Study notes: a two-helix minibinder against the carbohydrate diacid regulator

The target is the carbohydrate diacid regulator from Clostridium, and the binder is a minibinder of 83 residues. Every structure and every binding outcome below is a computer prediction; nothing here has been measured.

Target sequence: MLSKSLAQKIVDRMMDIIPYNVNIMDKDGIIIASGDRDRINTLHLGAQEALQGTSAIEVYEEREGVKPGVNMPIMFNKRSIGVVGITGSPKKVRSFGELVKVTTELLIQQEYSIEKYIIKNKLKEEYLYEWIHRKEIYDDEFIDRGKELNIDIEEKGYLLIIDYKKQYSKKIKKIIEIYFNKEVDIISLNSSRICIVLNNNIERNNNLIEDLLEKAKEEVNLMIFLKKSDILSKTFYKGISTVNIAMALGIKKKVIRDEDAIFYSEIEKIVKNKDSKLLLEKIQEGGEELIDTFRVFVSENFERGKVAELLHIHRNTLSYRLSKIEELTGLSFNNSIDIFRLINTYIYYNIYSH

Starting binder sequence: MNFDDEDFEEDKEEFERLLKEFIKVLREAFEIFMSGDGDDDDDDDDDDDDDDDEEHKRILARFYKLYGELEKYFNKFWDLINN

The two are predicted to dock like this:
């Protein structure tokens, strides 16, 4: 409650103002902070008297271990949590002593309130991340923890993932915050991607998407808007798979919804296998020029003339490089199934090796 | 950066500004309360303490005014924690 570190900061602050020694004692009367290092961790008998009441205790004559001064209980939530003491003639320090007491209480309140707010926000962020990754059915403990953080997971029905150019993160977040009149929890996934779990109001959710497209069309790369399943993490991983695959394929759409997301998320299952990784490694053995040629060839729809132009090479050089890729992989650009495997390899490269 | 963090940081900055002023007033209050002469402060002869009493009243008024402003921010932060 009253830490030694905070108590010493308060003592140091006070002694910058007044030339009298200031002590702070804990609820047991032990000095936990002082301008006099030798007094720290010693018992203060005047503090023990102050802790028994709500009134200042004045000491007029020096005794063993107790100097003249005023010792005042520190109050927090109407309870005594410690004592602040000023060494000096009670007659001189009595009126100022009350100001020191109030200031000490204020500084404790400041630290406590700010720390609790930061902790609550951290707990909220941790809860939201737990929720989007949680594979288990939601028990009462999990639901109740959310409600304590003002998150009602049972009222949420949709997931929105937004990928944007990272220099515009503040703009994107501001549009969303204004739309919800600041009543929204945005989950930051990385510097260019956020996630929002939306309520069941489909019309309001669609209006947000249109607002983003109107105000930030060029800043937004892609939005994934999905209906939430009974376990949010299933929808979240489907959404992440969808955005990763769609971005890797260079999809021109700005919004992908449930019906299209199935296609993209199933592609990730295919791409995320040993075959794609091994084929990529074989092409990489041929050097950076082969990787660059492969990437451009797939992205330009296997159009040899356009690829040669884009790479600034002669078509004979392109033909050699493509033949080398076929040799290294054992696959043919004239076989549809081999092309499918090579497309998967291309997607794997764009997601995992780039 | 979420929405609550920006509003919180603005309120925290204003609170810290007010707190700095509050500590300055506390320093001024010390100088006023402790500025009396040693031997002369101890008797009834200080019946002309009306000026000192008014100065004490003014500095206490400033002190508790700033305390009230800071208390509004405490209540605001407390509401953020519990709501």

The binder's two helices lie along a long target helix. Its exposed face offers Leu99, Val102, Thr103, Leu106, Ile114 and Tyr117, mostly nonpolar, with polar Gln109, Gln110 and Ser113 among them. At one end sit the target's Ile17, Ile18, Pro19, Tyr20 and Phe96; at the other are charged residues such as Lys120, Glu125 and Lys182. Binder helix 1 runs from about Asp7 to Met34, and helix 2 carries residues 60 to 82. Each mutant below is compared with the parent sequence, meaning the best design up to that point.

1. How does the I81L mutant bind the target compared with the parent sequence? Ile81, near the end of binder helix 2, touches the target's Ser113, Lys116 and Tyr117, and its backbone hydrogen-bonds to Lys120.
Result: It is predicted to bind more tightly, and it becomes the parent sequence. Leu81 keeps Lys116 and the backbone bond but gives up Ser113 and Tyr117, while the binder's Lys12 gains Ile114. These contacts do not clearly explain the gain.

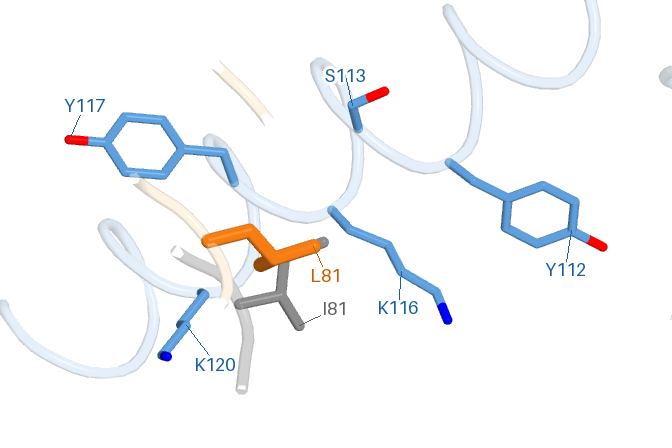
I81L in close-up, old side chain gray and new one orange, with the target's Ser113, Lys116, Tyr117 and Lys120 among the residues in blue. Throughout, dashed lines are the polar contacts of just the one model drawn; the text goes by what most predictions agree on, which may be fewer bonds.

2. How does F30L/F63L/Y64F/L70E look for binding? Phe30, on helix 1, sits among the target's Ile18, Pro19, Tyr20 and Phe96. On helix 2, Phe63 meets Leu99 and Val102, Tyr64 meets Leu99, and Leu70 meets Leu106.
Result: Poor; predicted binding deteriorates badly, and the parent sequence stays. The model no longer places the binder with confidence, so there are no new contacts to read. Glu70 would put a charge beside nonpolar Leu106, which may contribute, but the four mutations cannot be separated.

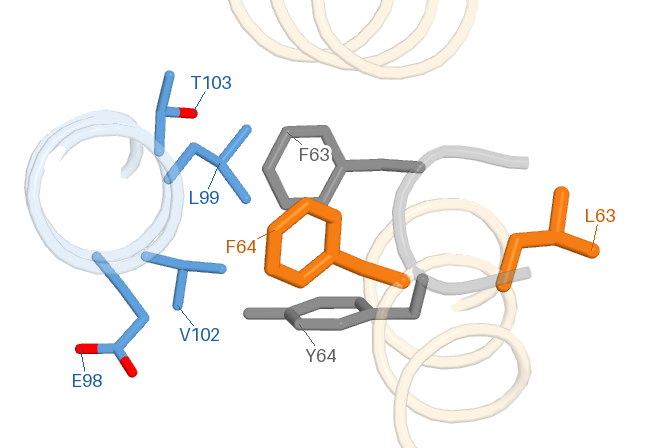
F63L and Y64F, with the mutant laid onto the earlier design's pose, near the target's Glu98, Leu99, Val102 and Thr103.

3. Does D5V/F8I/F30R/F74N affect how the binder binds the target? Asp5, in the leading loop, only grazes Tyr117. Phe8 lies against Tyr117 and Ile118, Phe30 fills the Ile18, Pro19, Tyr20 and Phe96 corner, and Phe74 touches Gln109 and Ser113.
Result: It seems to: binding is predicted to weaken, and the parent sequence stays. Ile8 keeps only Tyr117. Arg30 hydrogen-bonds to the backbone of Ile17 and still touches Phe96, and Asn74 bonds to the backbone of Leu106. The new polar bonds may not repay the lost aromatic surface, though no single mutation can be blamed.

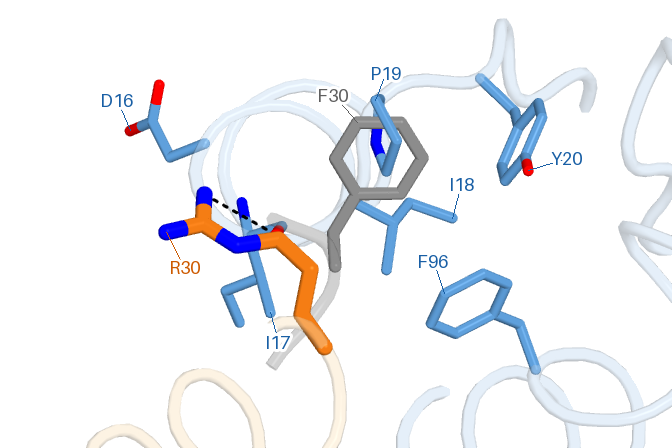
F30R in close-up, with the target's Asp16, Ile17, Ile18, Pro19, Tyr20 and Phe96.

4. How does the F8Y mutant bind the target compared with the parent sequence? Phe8, at the start of helix 1, rests against the target's Tyr117 and Ile118.
Result: It is predicted to bind far more weakly, so the parent sequence stays. Tyr8 has no lasting contact with the target, and the binder's Lys12, Phe15 and Phe77 all lose Ile114, while Trp78 gains Tyr112. One added hydroxyl is a small change for so large a drop; the contacts show what is lost but not why.

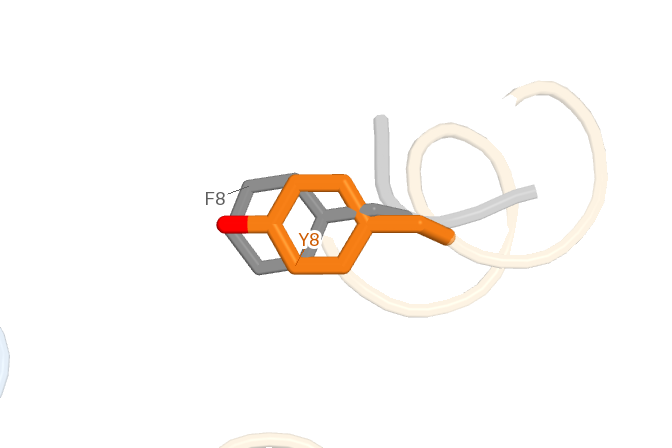
F8Y, with the old binder laid onto the new pose; no target residue is close enough to be drawn.

5. How does N2M look for binding? Asn2, in the loop before helix 1, makes only slight contact with the target's Ile186.
Result: Unremarkable, with predicted binding about unchanged; the parent sequence stays. Met2 reaches Glu125, Leu128 and Ile187, and the binder's Met34 gains Lys92. The extra nonpolar contact appears to add little at this edge of the interface.

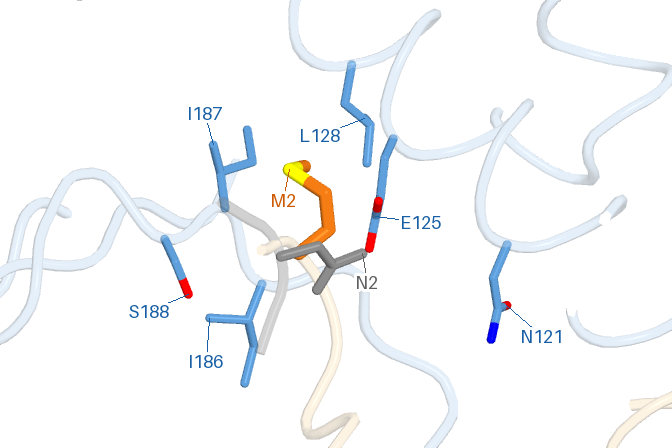
N2M in close-up, with the target's Asn121, Glu125, Leu128, Ile186, Ile187 and Ser188.

6. Does I23L/Y64W/Y67H/E71Q affect how the binder binds the target? Ile23, on helix 1, touches Ile17. On helix 2, Tyr64 lies on Leu99, Tyr67 on Val102 and Leu106, and Glu71 has no lasting contact.
Result: It seems to: binding is predicted to improve, and this mutant becomes the parent sequence. Leu23 adds Arg13, Trp64 adds Glu98 and Val102, His67 keeps both of its neighbors, and Gln71 hydrogen-bonds to Gln109. Phe74 also gains Phe76. The broader surface of Trp64 and the new polar pairing may both help, but the four mutations share the credit.

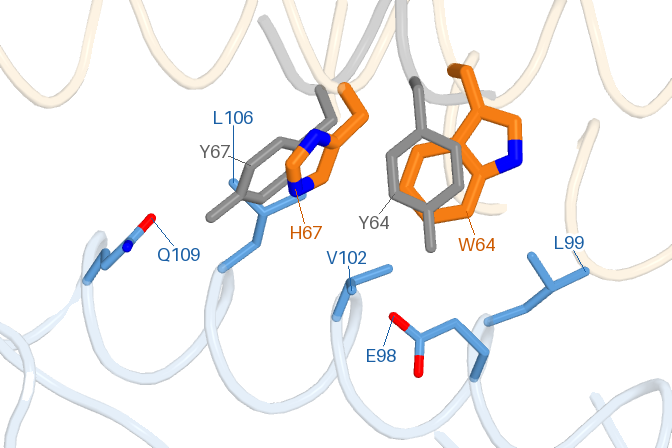
Y64W and Y67H in close-up, with the target's Glu98, Leu99, Val102, Leu106 and Gln109.

7. How does the R27I/F74H/F77Y/L81W mutant bind the target compared with the parent sequence? Arg27, on helix 1, hydrogen-bonds to the backbone of Asp16 and touches Ile17. On helix 2, Phe74 meets Phe76, Gln109 and Ser113, Phe77 meets Ile114, and Leu81 meets Lys116.
Result: It is predicted to bind more weakly, and the parent sequence stays. Ile27 keeps Ile17 but cannot make the side-chain bond. His74 bonds to Ser113 and to the backbone of Gln109, Tyr77 moves to Ser113 and Tyr117, and Trp81 adds Lys120. Both Tyr77 and Lys12 lose Ile114, a loss of nonpolar contact that may matter, but the cause cannot be assigned to one mutation.

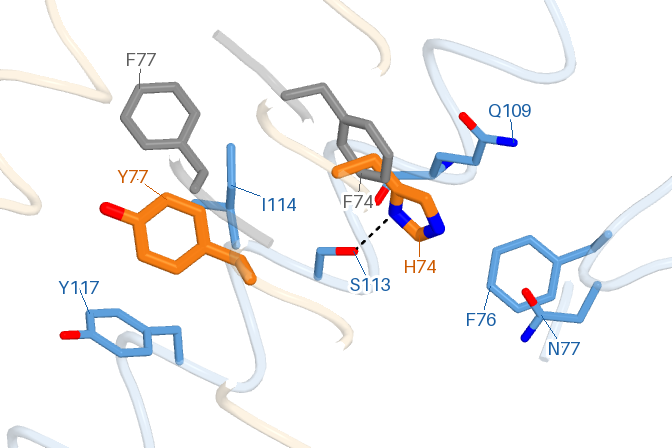
F74H and F77Y in close-up, with the target's Phe76, Gln109, Ser113, Ile114 and Tyr117 among those drawn.

8. How does F8W/F33S/F77S/W78Y look for binding? Phe8 touches Ile114, Tyr117 and Ile118; Phe33, late in helix 1, touches Ser95, Phe96 and Leu99. On helix 2, Phe77 meets Ile114 and Trp78 meets Phe76.
Result: Poor; predicted binding weakens, and the parent sequence stays. The binder shifts on the target. Trp8 keeps only Tyr117, Ser33 and Tyr78 make marginal contacts, and Ser77 makes none that lasts. Two small, polar serines in place of phenylalanines probably leave nonpolar surface uncovered, though the mutations were made together.

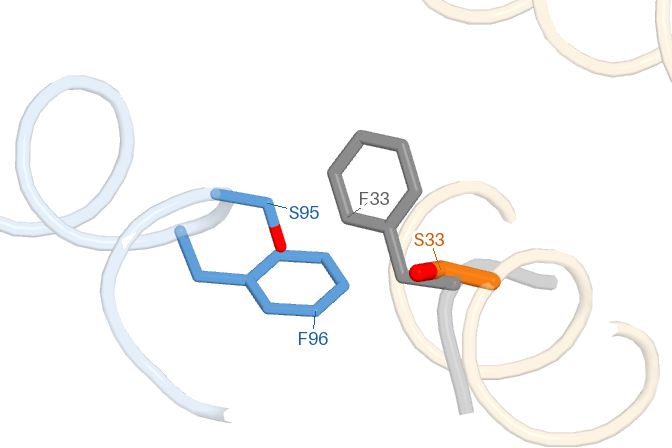
F33S, with the old binder laid onto the new pose, near the target's Ser95 and Phe96.

9. Does F63Q affect how the binder binds the target? Phe63, on helix 2, lies against the target's Leu99 and Val102.
Result: It seems to: binding is predicted to weaken severely, and the parent sequence stays. The model finds no placement it trusts, so Gln63 has no contacts to report. With only one mutation, the inference is fairly direct: a polar amide is a poor substitute for an aromatic ring facing Leu99 and Val102.

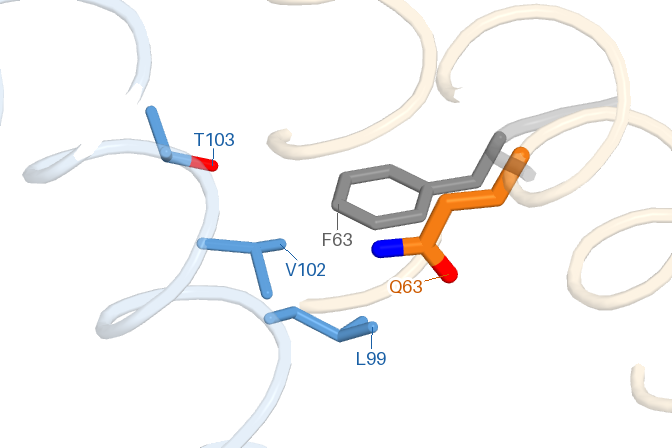
F63Q, with the mutant laid onto the earlier design's pose, near the target's Leu99, Val102 and Thr103.

10. How does the M1Y/D5N/H67M/W78V mutant bind the target compared with the parent sequence? Met1 touches Glu125, and its backbone hydrogen-bonds to Ser188. Asp5 has no lasting contact, His67 lies on Val102 and Leu106, and Trp78 touches Phe76.
Result: It is predicted to bind far more weakly, and the parent sequence stays. Yet Tyr1 meets Tyr129, Ile132, His133, Ile187 and Leu189, with a hydrogen bond to His133, and Asn5 bonds to Asn121. Met67 keeps its neighbors, but Val78 only brushes Ser113, and Lys12 and Phe15 lose Ile114. Losing the large Trp78 ring may hurt, but the group cannot be untangled.

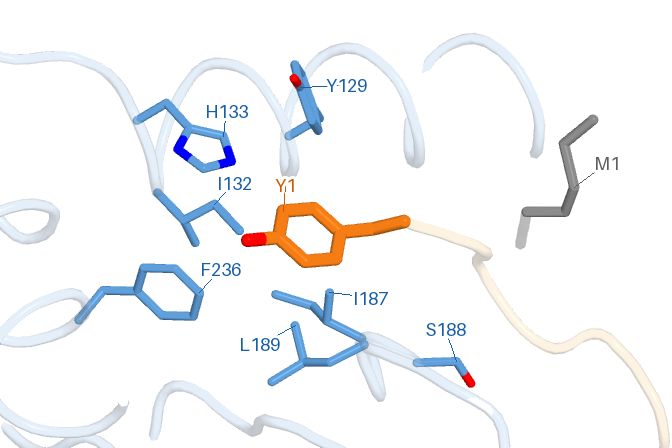
M1Y, with the old binder laid onto the new pose, near the target's Tyr129, Ile132, His133, Ile187 and Leu189 among others.

11. How does D53E look for binding? Asp53 comes at the start of helix 2, away from the target.
Result: Unremarkable, with predicted binding about unchanged; the parent sequence stays. Glu53 also makes no lasting contact, though the binder's Leu26 loses Phe96. The charge is the same and the site is remote, which fits the small effect.

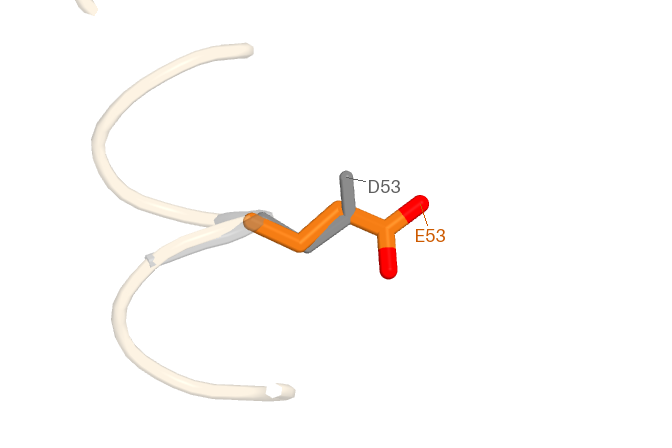
D53E in close-up; no target residue is close enough to be drawn.

12. Does F8Y, now made in the newer parent sequence, affect how the binder binds the target? Phe8 here touches Ile114, Tyr117 and Ile118.
Result: It doesn't appear to: predicted binding is about the same, and the parent sequence stays. Tyr8 holds on to Tyr117, and Trp78 gains Tyr112 and Lys116, while Lys12 and Phe15 lose Ile114. The same mutation did great harm in the earlier parent, so its effect depends on the surrounding sequence; the retained Tyr117 contact may be part of the difference.

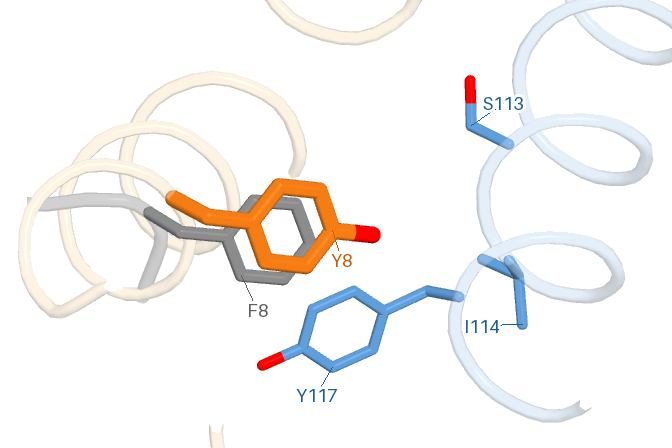
F8Y in the newer parent, with the old binder laid onto the new pose, near the target's Ser113, Ile114 and Tyr117.

13. How does the W64Y mutant bind the target compared with the parent sequence? Trp64, on helix 2, covers Glu98, Leu99 and Val102.
Result: It is predicted to bind about as the parent does, and the parent sequence stays. Tyr64 keeps only Leu99. An aromatic ring over Leu99 may be enough here, with the wider reach of tryptophan adding little by itself.

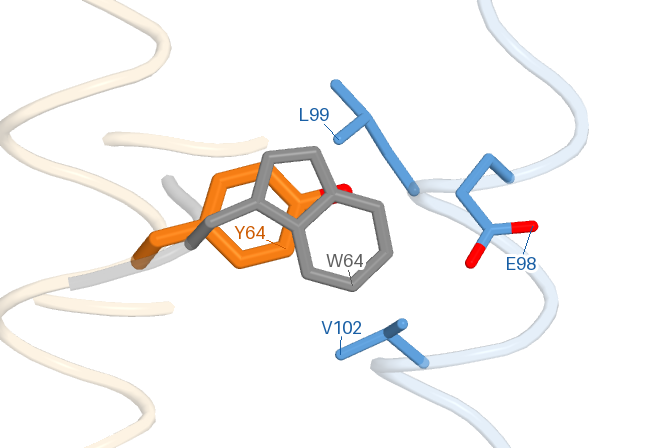
W64Y in close-up, with the target's Glu98, Leu99 and Val102.

14. How does F33H look for binding? Phe33 lies against Ser95, Phe96 and Leu99.
Result: Unremarkable, with predicted binding about unchanged; the parent sequence stays. His33 hydrogen-bonds to Ser95 and still touches Phe96, but loses Leu99. The polar bond may offset the lost nonpolar contact.

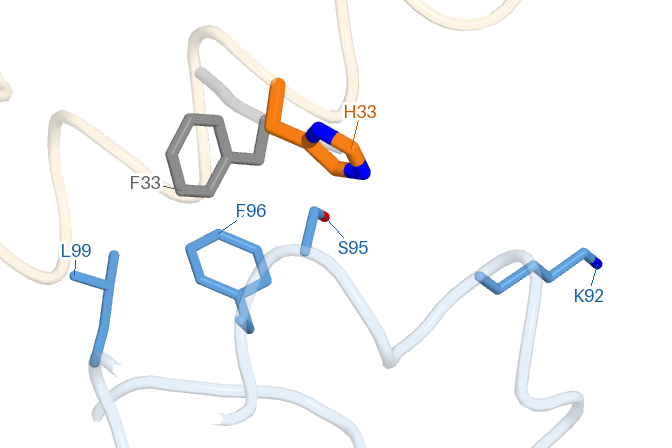
F33H in close-up, with the target's Lys92, Ser95, Phe96 and Leu99.

15. Does A29L affect how the binder binds the target? Ala29, on helix 1, only skims Phe96 and Leu99.
Result: It doesn't appear to: predicted binding is about the same, and the parent sequence stays. Leu29 makes a fuller contact with Leu99. That surface already has several nonpolar binder neighbors, so one more may be redundant.

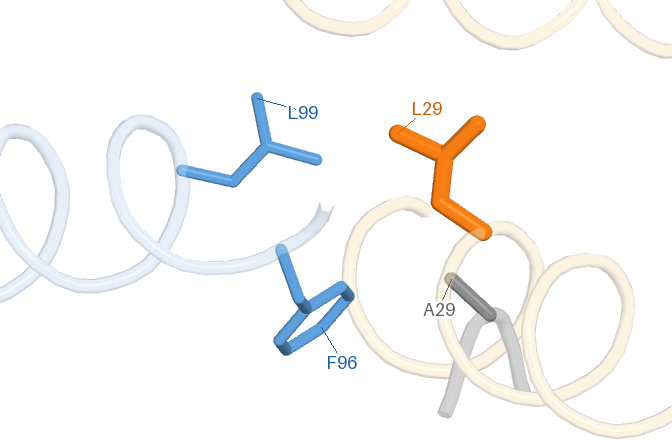
A29L in close-up, with the target's Phe96 and Leu99.

16. How does the N2D/F15M/F74Y/F77W mutant bind the target compared with the parent sequence? Asn2 touches Ile186, Phe15 touches Gln110 and Ile114, Phe74 touches Phe76, Gln109 and Ser113, and Phe77 touches Ile114.
Result: It is predicted to bind about as well as the parent, which stays. Asp2 gains backbone bonds to Ser188, Met15 keeps Ile114, Tyr74 spreads over Leu106, Gln109, Gln110 and Ile114, and Trp77 adds Tyr117. Elsewhere, Asp4 forms a salt bridge with Lys173, while Lys12 loses Ile114 and Leu80 loses Tyr117. The replacements on the helices are all large, which may be why the group is tolerated.

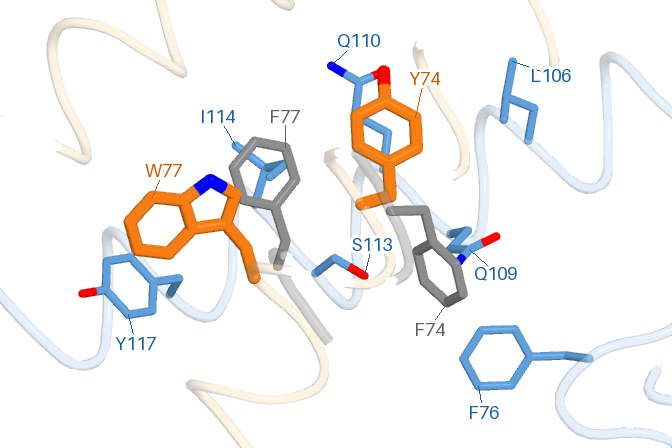
F74Y and F77W in close-up, with the target's Leu106, Gln109, Gln110, Ser113, Ile114 and Tyr117 among those drawn.

17. How does R27K look for binding? Arg27 hydrogen-bonds to the backbone of Asp16 and touches Ile17.
Result: Unremarkable, with predicted binding about unchanged; the parent sequence stays. Lys27 keeps Ile17 but loses the bond to Asp16, and Asp4 gains Lys173. The positive charge and long chain remain, which may be enough.

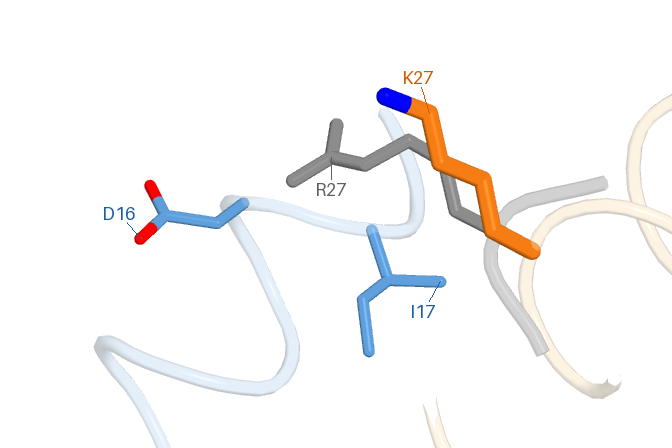
R27K in close-up, with the target's Asp16 and Ile17.

The best design is therefore the parent sequence reached with I23L/Y64W/Y67H/E71Q on top of I81L. It is predicted to bind far better than the starting design.

Final binder sequence: MNFDDEDFEEDKEEFERLLKEFLKVLREAFEIFMSGDGDDDDDDDDDDDDDDDEEHKRILARFWKLHGELQKYFNKFWDLLNN

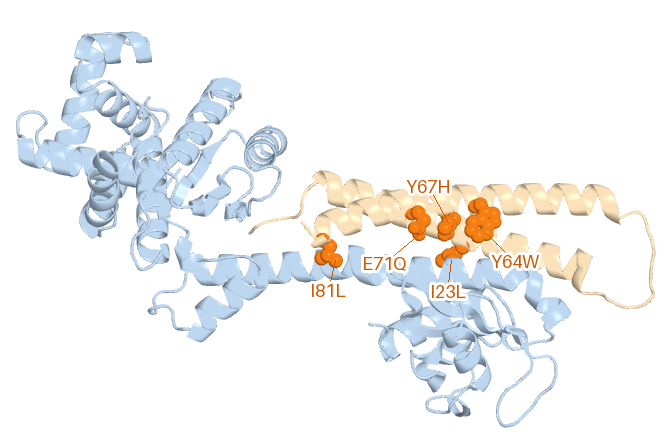
The whole final complex, target pale blue and binder pale orange, with the side chains that differ from the start as orange spheres.

What does this target want from a binder? The predictions favor nonpolar and aromatic side chains along its long helix. The clearest case is position 63, where phenylalanine faces Leu99 and Val102 and glutamine alone is ruinous. Position 64 accepts tryptophan or tyrosine over Leu99, and position 33 accepts phenylalanine or histidine by Phe96. Phenylalanine remains the safer choice at position 8, since tyrosine's effect changes with the background. Leucine is favored over isoleucine at position 81.

Other lessons are less certain because mutations came together. Keeping Phe30 in its corner, Leu70 on Leu106, and large side chains at 74, 77 and 78 looks prudent, as does avoiding serine at 33 and 77. Histidine at 67 and glutamine at 71, which can pair with Gln109, belong to a group that helps. At position 27, either arginine or lysine serves beside Ile17. Positions 2, 29 and 53 offer little predicted gain from the changes tried. Finally, new contacts at the edge, such as those of Tyr1, do not guarantee better predicted binding; the central nonpolar surface deserves attention first.